Our target is an RNA-binding protein from Porphyromonas, or possibly one domain of it. The site is a mostly helical surface with some loop residues, mixing basic, polar and hydrophobic side chains.

Target sequence: MQKRYPEKIGTVLKEWLEKEADFAEGVYQDKALQLFRKKMAPIAGHIKESSCRHNTLYVRMRSSAMAQMLRENKEQIMQSINEDLNYIAIEDIRIFN

The binder is an antibody Fv, numbered sequentially along each chain.

Starting design: VH: QVQLQESGGDLVKPGGSLRLSCAASGFTFKSYAMNWVRQAPGKGLEWLSSISANGDDTNYADSVKGRFTISRDNAKNSLYLQMNSLRAEDTAVYYCARTPSGSSGETARDYWGQGTLVTVSS VL: QSALTQPPSASGSPGQSVTISCTGTSSNKWSLYFVSWYQQHPGKAPKLMIYEVNKRPSGVPDRFSGSKSGNTASLTVSGLQAEDEADYFCSSFQILKGVVFGGGTKLTVL

Structure prediction before any mutation:
Amino acid sequence: MQKRYPEKIGTVLKEWLEKEADFAEGVYQDKALQLFRKKMAPIAGHIKESSCRHNTLYVRMRSSAMAQMLRENKEQIMQSINEDLNYIAIEDIRIFN
Amino acid sequence: QVQLQESGGDLVKPGGSLRLSCAASGFTFKSYAMNWVRQAPGKGLEWLSSISANGDDTNYADSVKGRFTISRDNAKNSLYLQMNSLRAEDTAVYYCARTPSGSSGETARDYWGQGTLVTVSS
Amino acid sequence: QSALTQPPSASGSPGQSVTISCTGTSSNKWSLYFVSWYQQHPGKAPKLMIYEVNKRPSGVPDRFSGSKSGNTASLTVSGLQAEDEADYFCSSFQILKGVVFGGGTKLTVL
């Protein structure tokens, strides 16, 4: 976020920059979800659904054992996705079964 | 009766290209992820690639990433492997396979084709 | 070099039990959460015997069992029969590497 100068002019510019940042964030979150699904393709049959909102991946698993594996590896998964994007798109993964 | 039938194996020169096909029958092909696995003569199994049921999500082993492309046509119940920049070490029997997607019943079954031989030699 | 290490061979007499090991290269982890075991007779496609460490697909006899302890998964074949003579491969899903197979174990029935 850029600083405001002056407040009225800065307010219009800030709103424009926030809209551009919101759009870019949405693009990166969609790319992160696509990357997650590609990386998980060998076990895709164990995933009921996945989505990404507010920098968080939401993943529903068919198996408690696979869910536990993903929970124990969340940091590695997030790091790999964000590194591939060169952008911090994912800050958490929430896994349900 | 579930069947997977690979075809397209051939003798090709290094640097060449080849496309393998796998025809599926006896199950709802579009509901299952699919895989390619190869086995060099006298050697073990090597996973190559997976593709999700709808075809949108693919993954590759490092040994073939950038050279091989998995795809599927759910209307034709067919799985494909496009192999480019072939090397002698790609010589193998190539299998298509459906792997388990659940913990019991039909979803816990695997099916493999008979394999198709690819030979990469001068 | 495989990330899953199996002994190259194993043997037993009819009626006995044999255990085949599959050891991950990482020290403590998730590489063994979803170990599968495949049987392969010469000239045939692999057949799944065990998935999810210890589950049997329908049609696989209960004399095939799987277990895991630490960084090692095991396939035990009890009541050995001549038709059990085959190659056996473990496999696992490795986060970020995909599916990995062990090098295989040739089981001989004496």

All structures and binding outcomes here are computed, not measured.

## Candidate 1

We begin with light-chain W to R at position 30, in CDR-L1. This is expected to enhance affinity. Tryptophan rests against target N73, whereas arginine hydrogen-bonds to it, plausibly a better match for a polar amide. We keep R30.

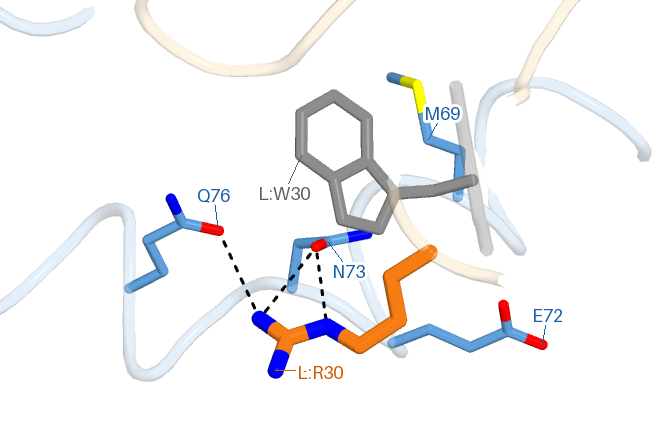
Light-chain W30R near target E72 and N73, with the old side chain gray, the new orange and the target blue. Only one of the repeated predictions is pictured each time, with dashes for its possible hydrogen bonds; the text goes by what most predictions agree on, which may be fewer bonds.

## Candidate 2

Next come heavy-chain P to K at position 100 and S to T at 101, with light-chain N to D at 28. Predicted affinity hardly moves. The pose shifts, both CDR-H3 residues lose their backbone hydrogen bonds to target H46, and position 28 still makes no lasting contact. We keep none of them.

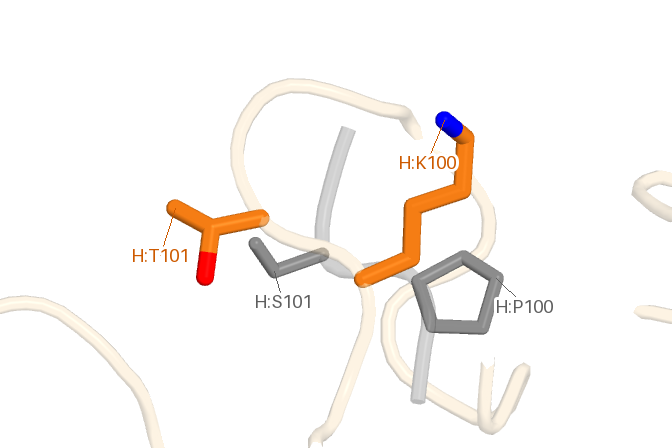
Heavy-chain P100K and S101T, with the old binder laid onto the new pose.

## Candidate 3

Now take heavy-chain P to F at position 100 and S to D at 101. This pair is more likely to bind, by the model. F100 has no stable target contact, but D101 stays against target G45 and adds a backbone-to-backbone hydrogen bond with H46. The loop may sit better, though we cannot separate the substitutions. Both carry forward.

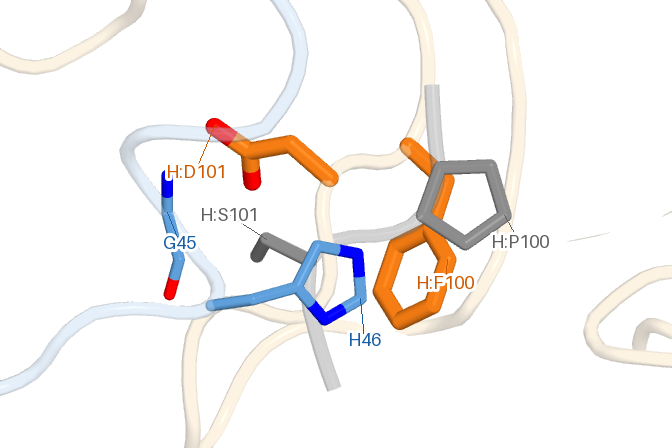
Heavy-chain P100F and S101D beside target G45 and H46.

## Candidate 4

Heavy-chain D to E at position 101 comes with light-chain F to V at 93. Together they are expected to reduce affinity sharply, and no reliable pose emerges. F93, in CDR-L3, had covered target M40, P42, I43 and M69. Valine may be too small for that hydrophobic patch, or glutamate may disturb the fit at H46. We discard both.

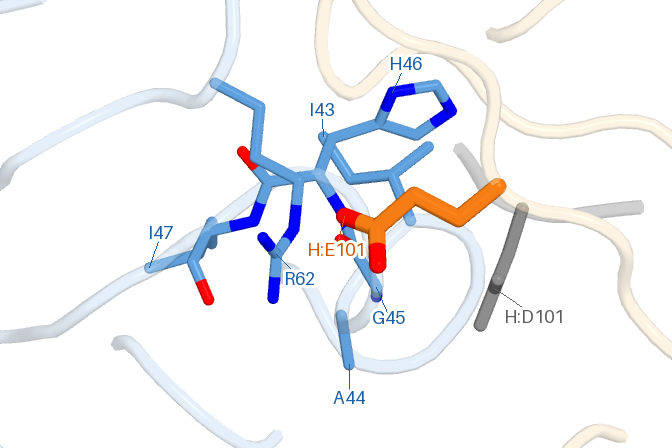
Heavy-chain D101E laid onto the earlier pose, near target G45 and H46.

## Candidate 5

In CDR-H2, we try heavy-chain S to T at position 50 and D to L at 57. The model finds binding about as likely as before. T50 touches target A41 as well as P42, and L57 still lies against R37 and K38, but heavy-chain D56 loses its backbone hydrogen bond to K38. The best design so far stands.

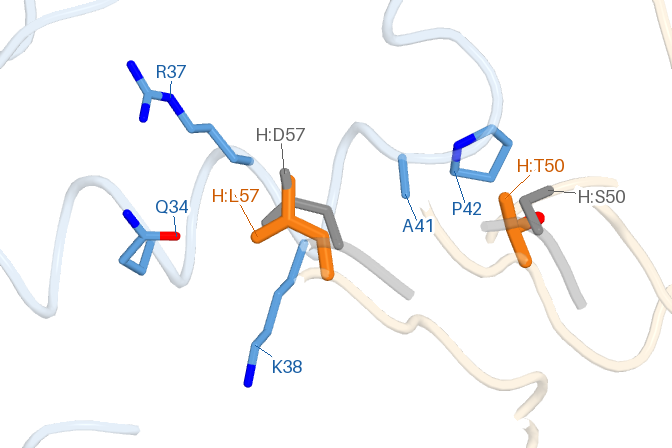
Heavy-chain S50T and D57L near target R37, K38, A41 and P42.

## Candidate 6

Here is heavy-chain D to L at position 57 alone. It is far less likely to bind, by the model. Leucine keeps target R37 but loses K38, and neighboring hydrogen bonds to K38 and K39 disappear. Aspartate probably suits this basic patch, and T50 apparently compensated for its loss in candidate 5. D57 stays.

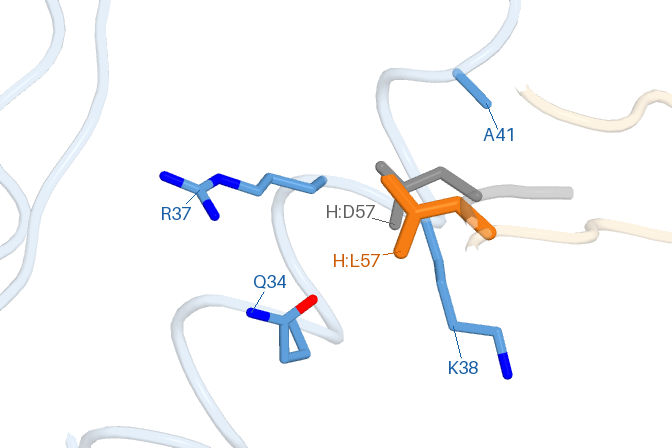
Heavy-chain D57L near target R37 and K38.

## Candidate 7

We pair heavy-chain G to P at position 102 with light-chain F to L at 34. Affinity is expected to rise. Proline settles against target G45 and H46, which glycine only grazed, and heavy-chain S103 reaches target R62. L34 keeps target I43, H46 and M66 but gives up M69. Proline may stiffen CDR-H3 usefully, though either substitution could be responsible. We keep both.

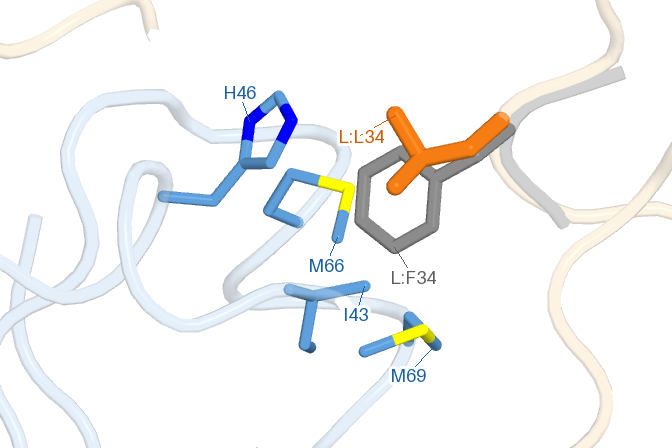
Light-chain F34L among target I43, H46, M66 and M69.

## Candidate 8

Heavy-chain T to S at position 58 leaves expected affinity essentially unchanged. Both residues merely brush target K38 and A41, so the methyl group seems dispensable, although heavy-chain N59 loses some contact. We stay with T58.

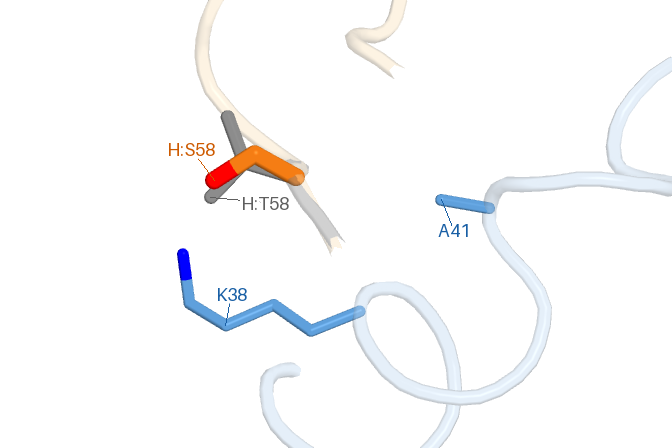
Heavy-chain T58S near target K38 and A41.

## Candidate 9

Consider heavy-chain P to R at position 102 with light-chain I to V at 95. Binding is about equally likely, by the model. Arginine trades target G45 for R62 while keeping H46. The shorter valine loses target M69 but retains N73 and I77. Neither is adopted.

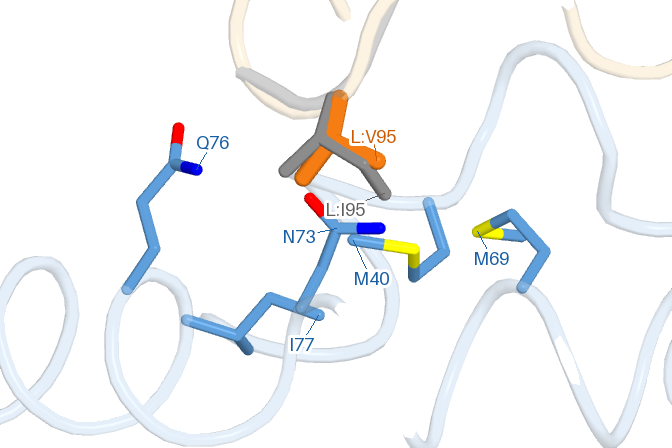
Light-chain I95V near target M69, N73 and I77.

## Candidate 10

Three heavy-chain neighbors change: D to E at position 56, D to T at 57 and T to I at 58. The expected result is much lower affinity. Position 56 loses its backbone hydrogen bond to target K38, T57 no longer rests on R37, and I58 hardly reaches the target. CDR-H2 appears to loosen its hold on the basic patch, and we drop all three.

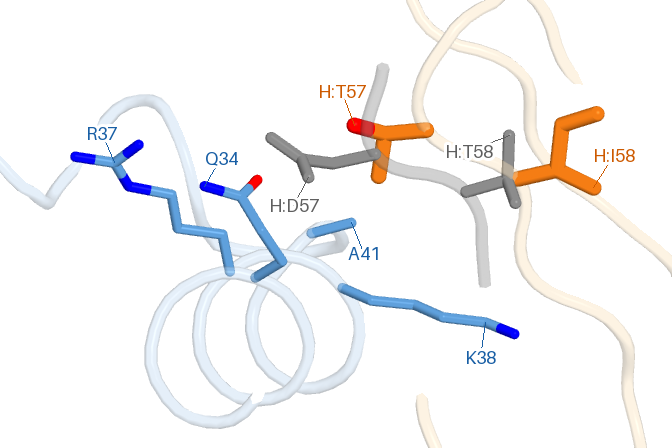
Heavy-chain D57T and T58I near target R37, K38 and A41.

## Candidate 11

With heavy-chain G to R at position 55, predicted affinity stays level. Neither residue makes a lasting target contact, which probably explains why. The best design so far is unchanged.

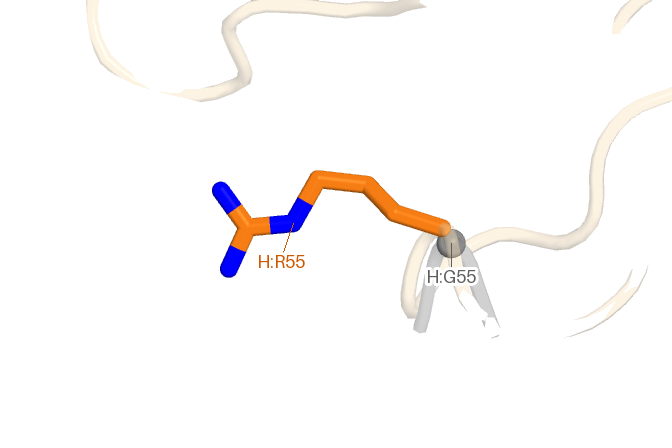
Heavy-chain G55R, with no target residue close enough to draw.

## Candidate 12

We combine heavy-chain D to Y at position 57 and light-chain F to W at 93. By the model, binding becomes far less likely. Y57 adds a hydrogen bond to target Q34, and W93 adds contact with M40. However, heavy-chain W47 and S50 leave target P42, and D56 loses its bond to K38. The larger rings may displace their neighbors. We keep neither.

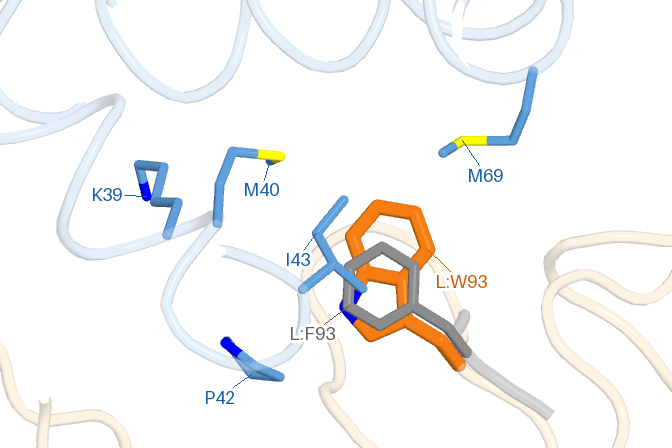
Light-chain F93W near target M40, P42, I43 and M69.

## Candidate 13

Next is heavy-chain P to A at position 102 with light-chain F to T at 93. This is expected to reduce affinity greatly. Alanine scarcely meets target G45 and H46, while threonine keeps I43 but loses P42 and M69. Both smaller side chains seem to leave surface uncovered, and we set them aside.

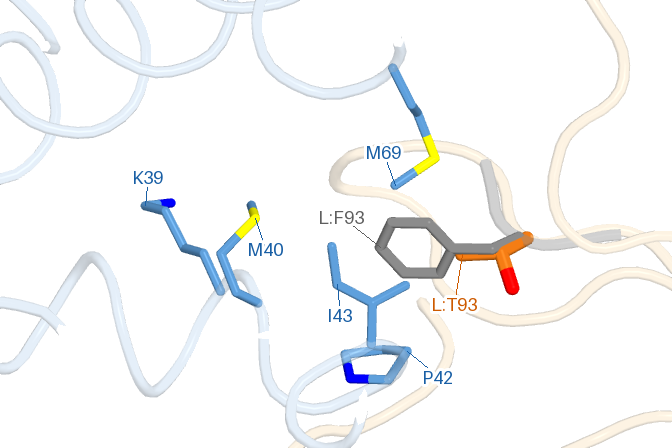
Light-chain F93T near target P42, I43 and M69.

## Candidate 14

Heavy-chain N to G at position 59 joins light-chain G to F at 98. The pair is much less likely to bind, by the model. F98 gains packing against target K39 and P42, but glycine gives up N59's hydrogen bonds to the backbone of K38 and K39. That loss may dominate, or phenylalanine may crowd the site. Neither carries forward.

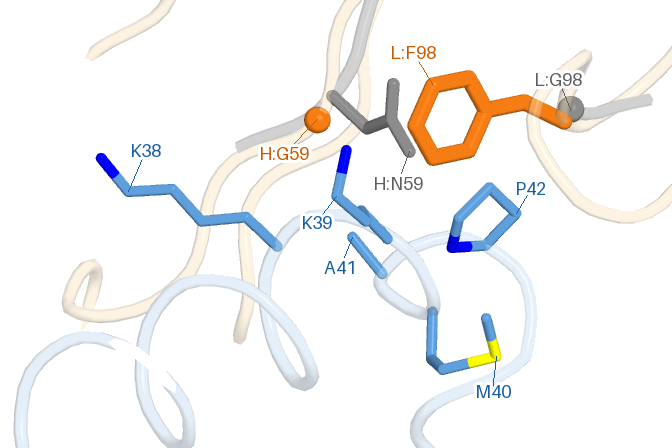
Heavy-chain N59G and light-chain G98F near target K38, K39 and P42.

## Candidate 15

Now we try heavy-chain D to G at position 56 and P to G at 102. Affinity is expected to fall. G56 preserves the backbone hydrogen bond to target K38, while G102 only skims G45 and H46. Losing proline's packing is a plausible cause, though an acidic side chain also goes. We retain D56 and P102.

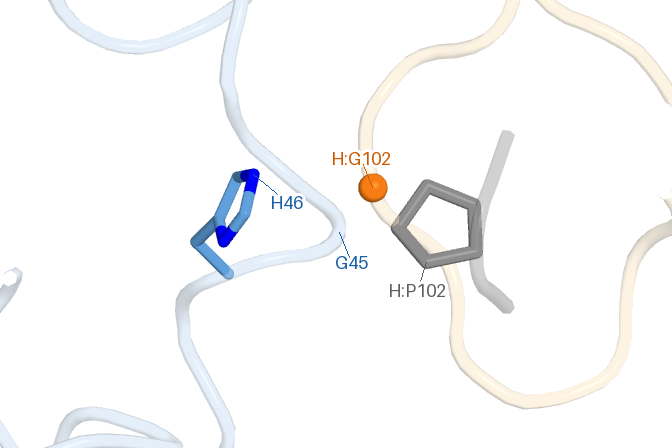
Heavy-chain P102G near target G45 and H46, with the old binder laid onto the new pose.

## Candidate 16

Take heavy-chain S to F at position 50 with light-chain Y to D at 33. The model expects a steep drop in affinity. Y33 lay against target M69 and hydrogen-bonded to E72 and N73. Aspartate does none of this, and E72 may repel it. F50 touches target A41 and P42, but framework heavy-chain W47 loses P42. We discard both.

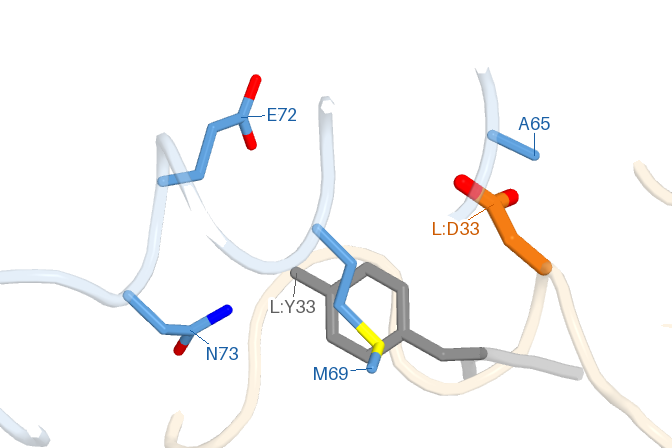
Light-chain Y33D near target M69, E72 and N73.

## Candidate 17

Heavy-chain G to R at position 55 and T to S at 58 come with light-chain V to W at 99. This combination is expected to enhance affinity. Where valine barely reached target P42, tryptophan packs against P42 and I43 and hydrogen-bonds to the P42 backbone. R55 now touches target R37 despite their like charges, and S58 remains peripheral. Each heavy-chain substitution was neutral alone, so W99 is the likeliest cause, though it is never tested separately. We keep all three.

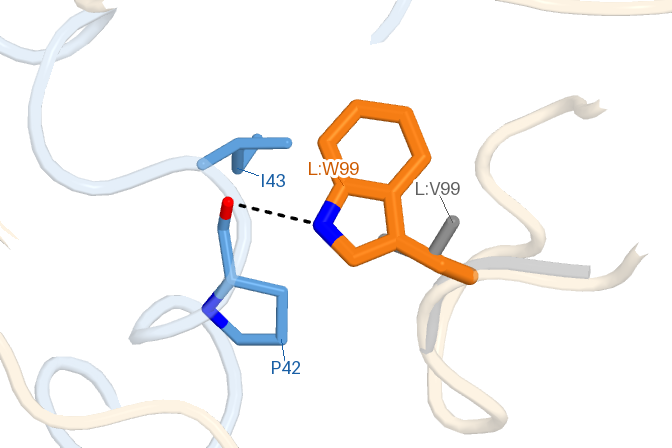
Light-chain V99W beside target P42 and I43.

## What the target wants

Candidate 17 is the best overall, with a confidently modelled interface and much higher expected affinity than the starting design.

Final design: VH: QVQLQESGGDLVKPGGSLRLSCAASGFTFKSYAMNWVRQAPGKGLEWLSSISANRDDSNYADSVKGRFTISRDNAKNSLYLQMNSLRAEDTAVYYCARTFDPSSGETARDYWGQGTLVTVSS VL: QSALTQPPSASGSPGQSVTISCTGTSSNKRSLYLVSWYQQHPGKAPKLMIYEVNKRPSGVPDRFSGSKSGNTASLTVSGLQAEDEADYFCSSFQILKGWVFGGGTKLTVL

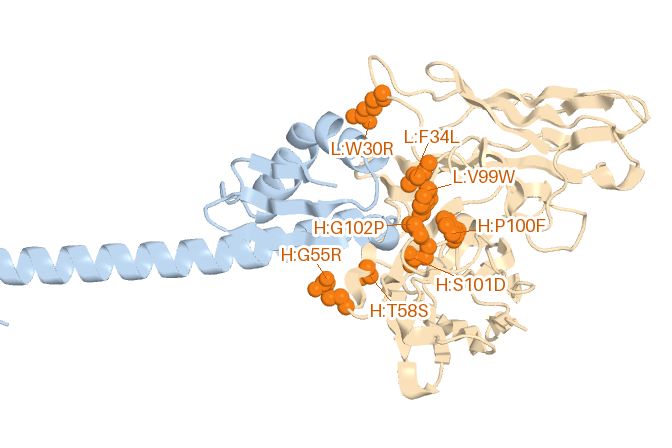
The final complex, with the target pale blue, the binder pale orange and side chains that differ from the start as orange spheres.

Around target P42 and I43, the predictions favor aromatic side chains: light-chain F93 and W99, supported by heavy-chain W47. At target R37 to K39, they favor acidic heavy-chain D57 and the hydrogen-bonding amide of N59.

Beside target G45 and H46, they favor heavy-chain P102, introduced along with light-chain L34, which covers target H46 and M66. Near target M69, E72 and N73, they favor light-chain Y33 for both packing and hydrogen bonding. Light-chain R30 and heavy-chain F100 and D101 also come from favored candidates, though they are not among the final design's main contacts.

The predictions argue against leucine alone at heavy-chain 57. With less certainty, because these substitutions came in combinations, they disfavor resizing light-chain F93, shrinking heavy-chain N59 or P102, and replacing light-chain Y33 with an acid.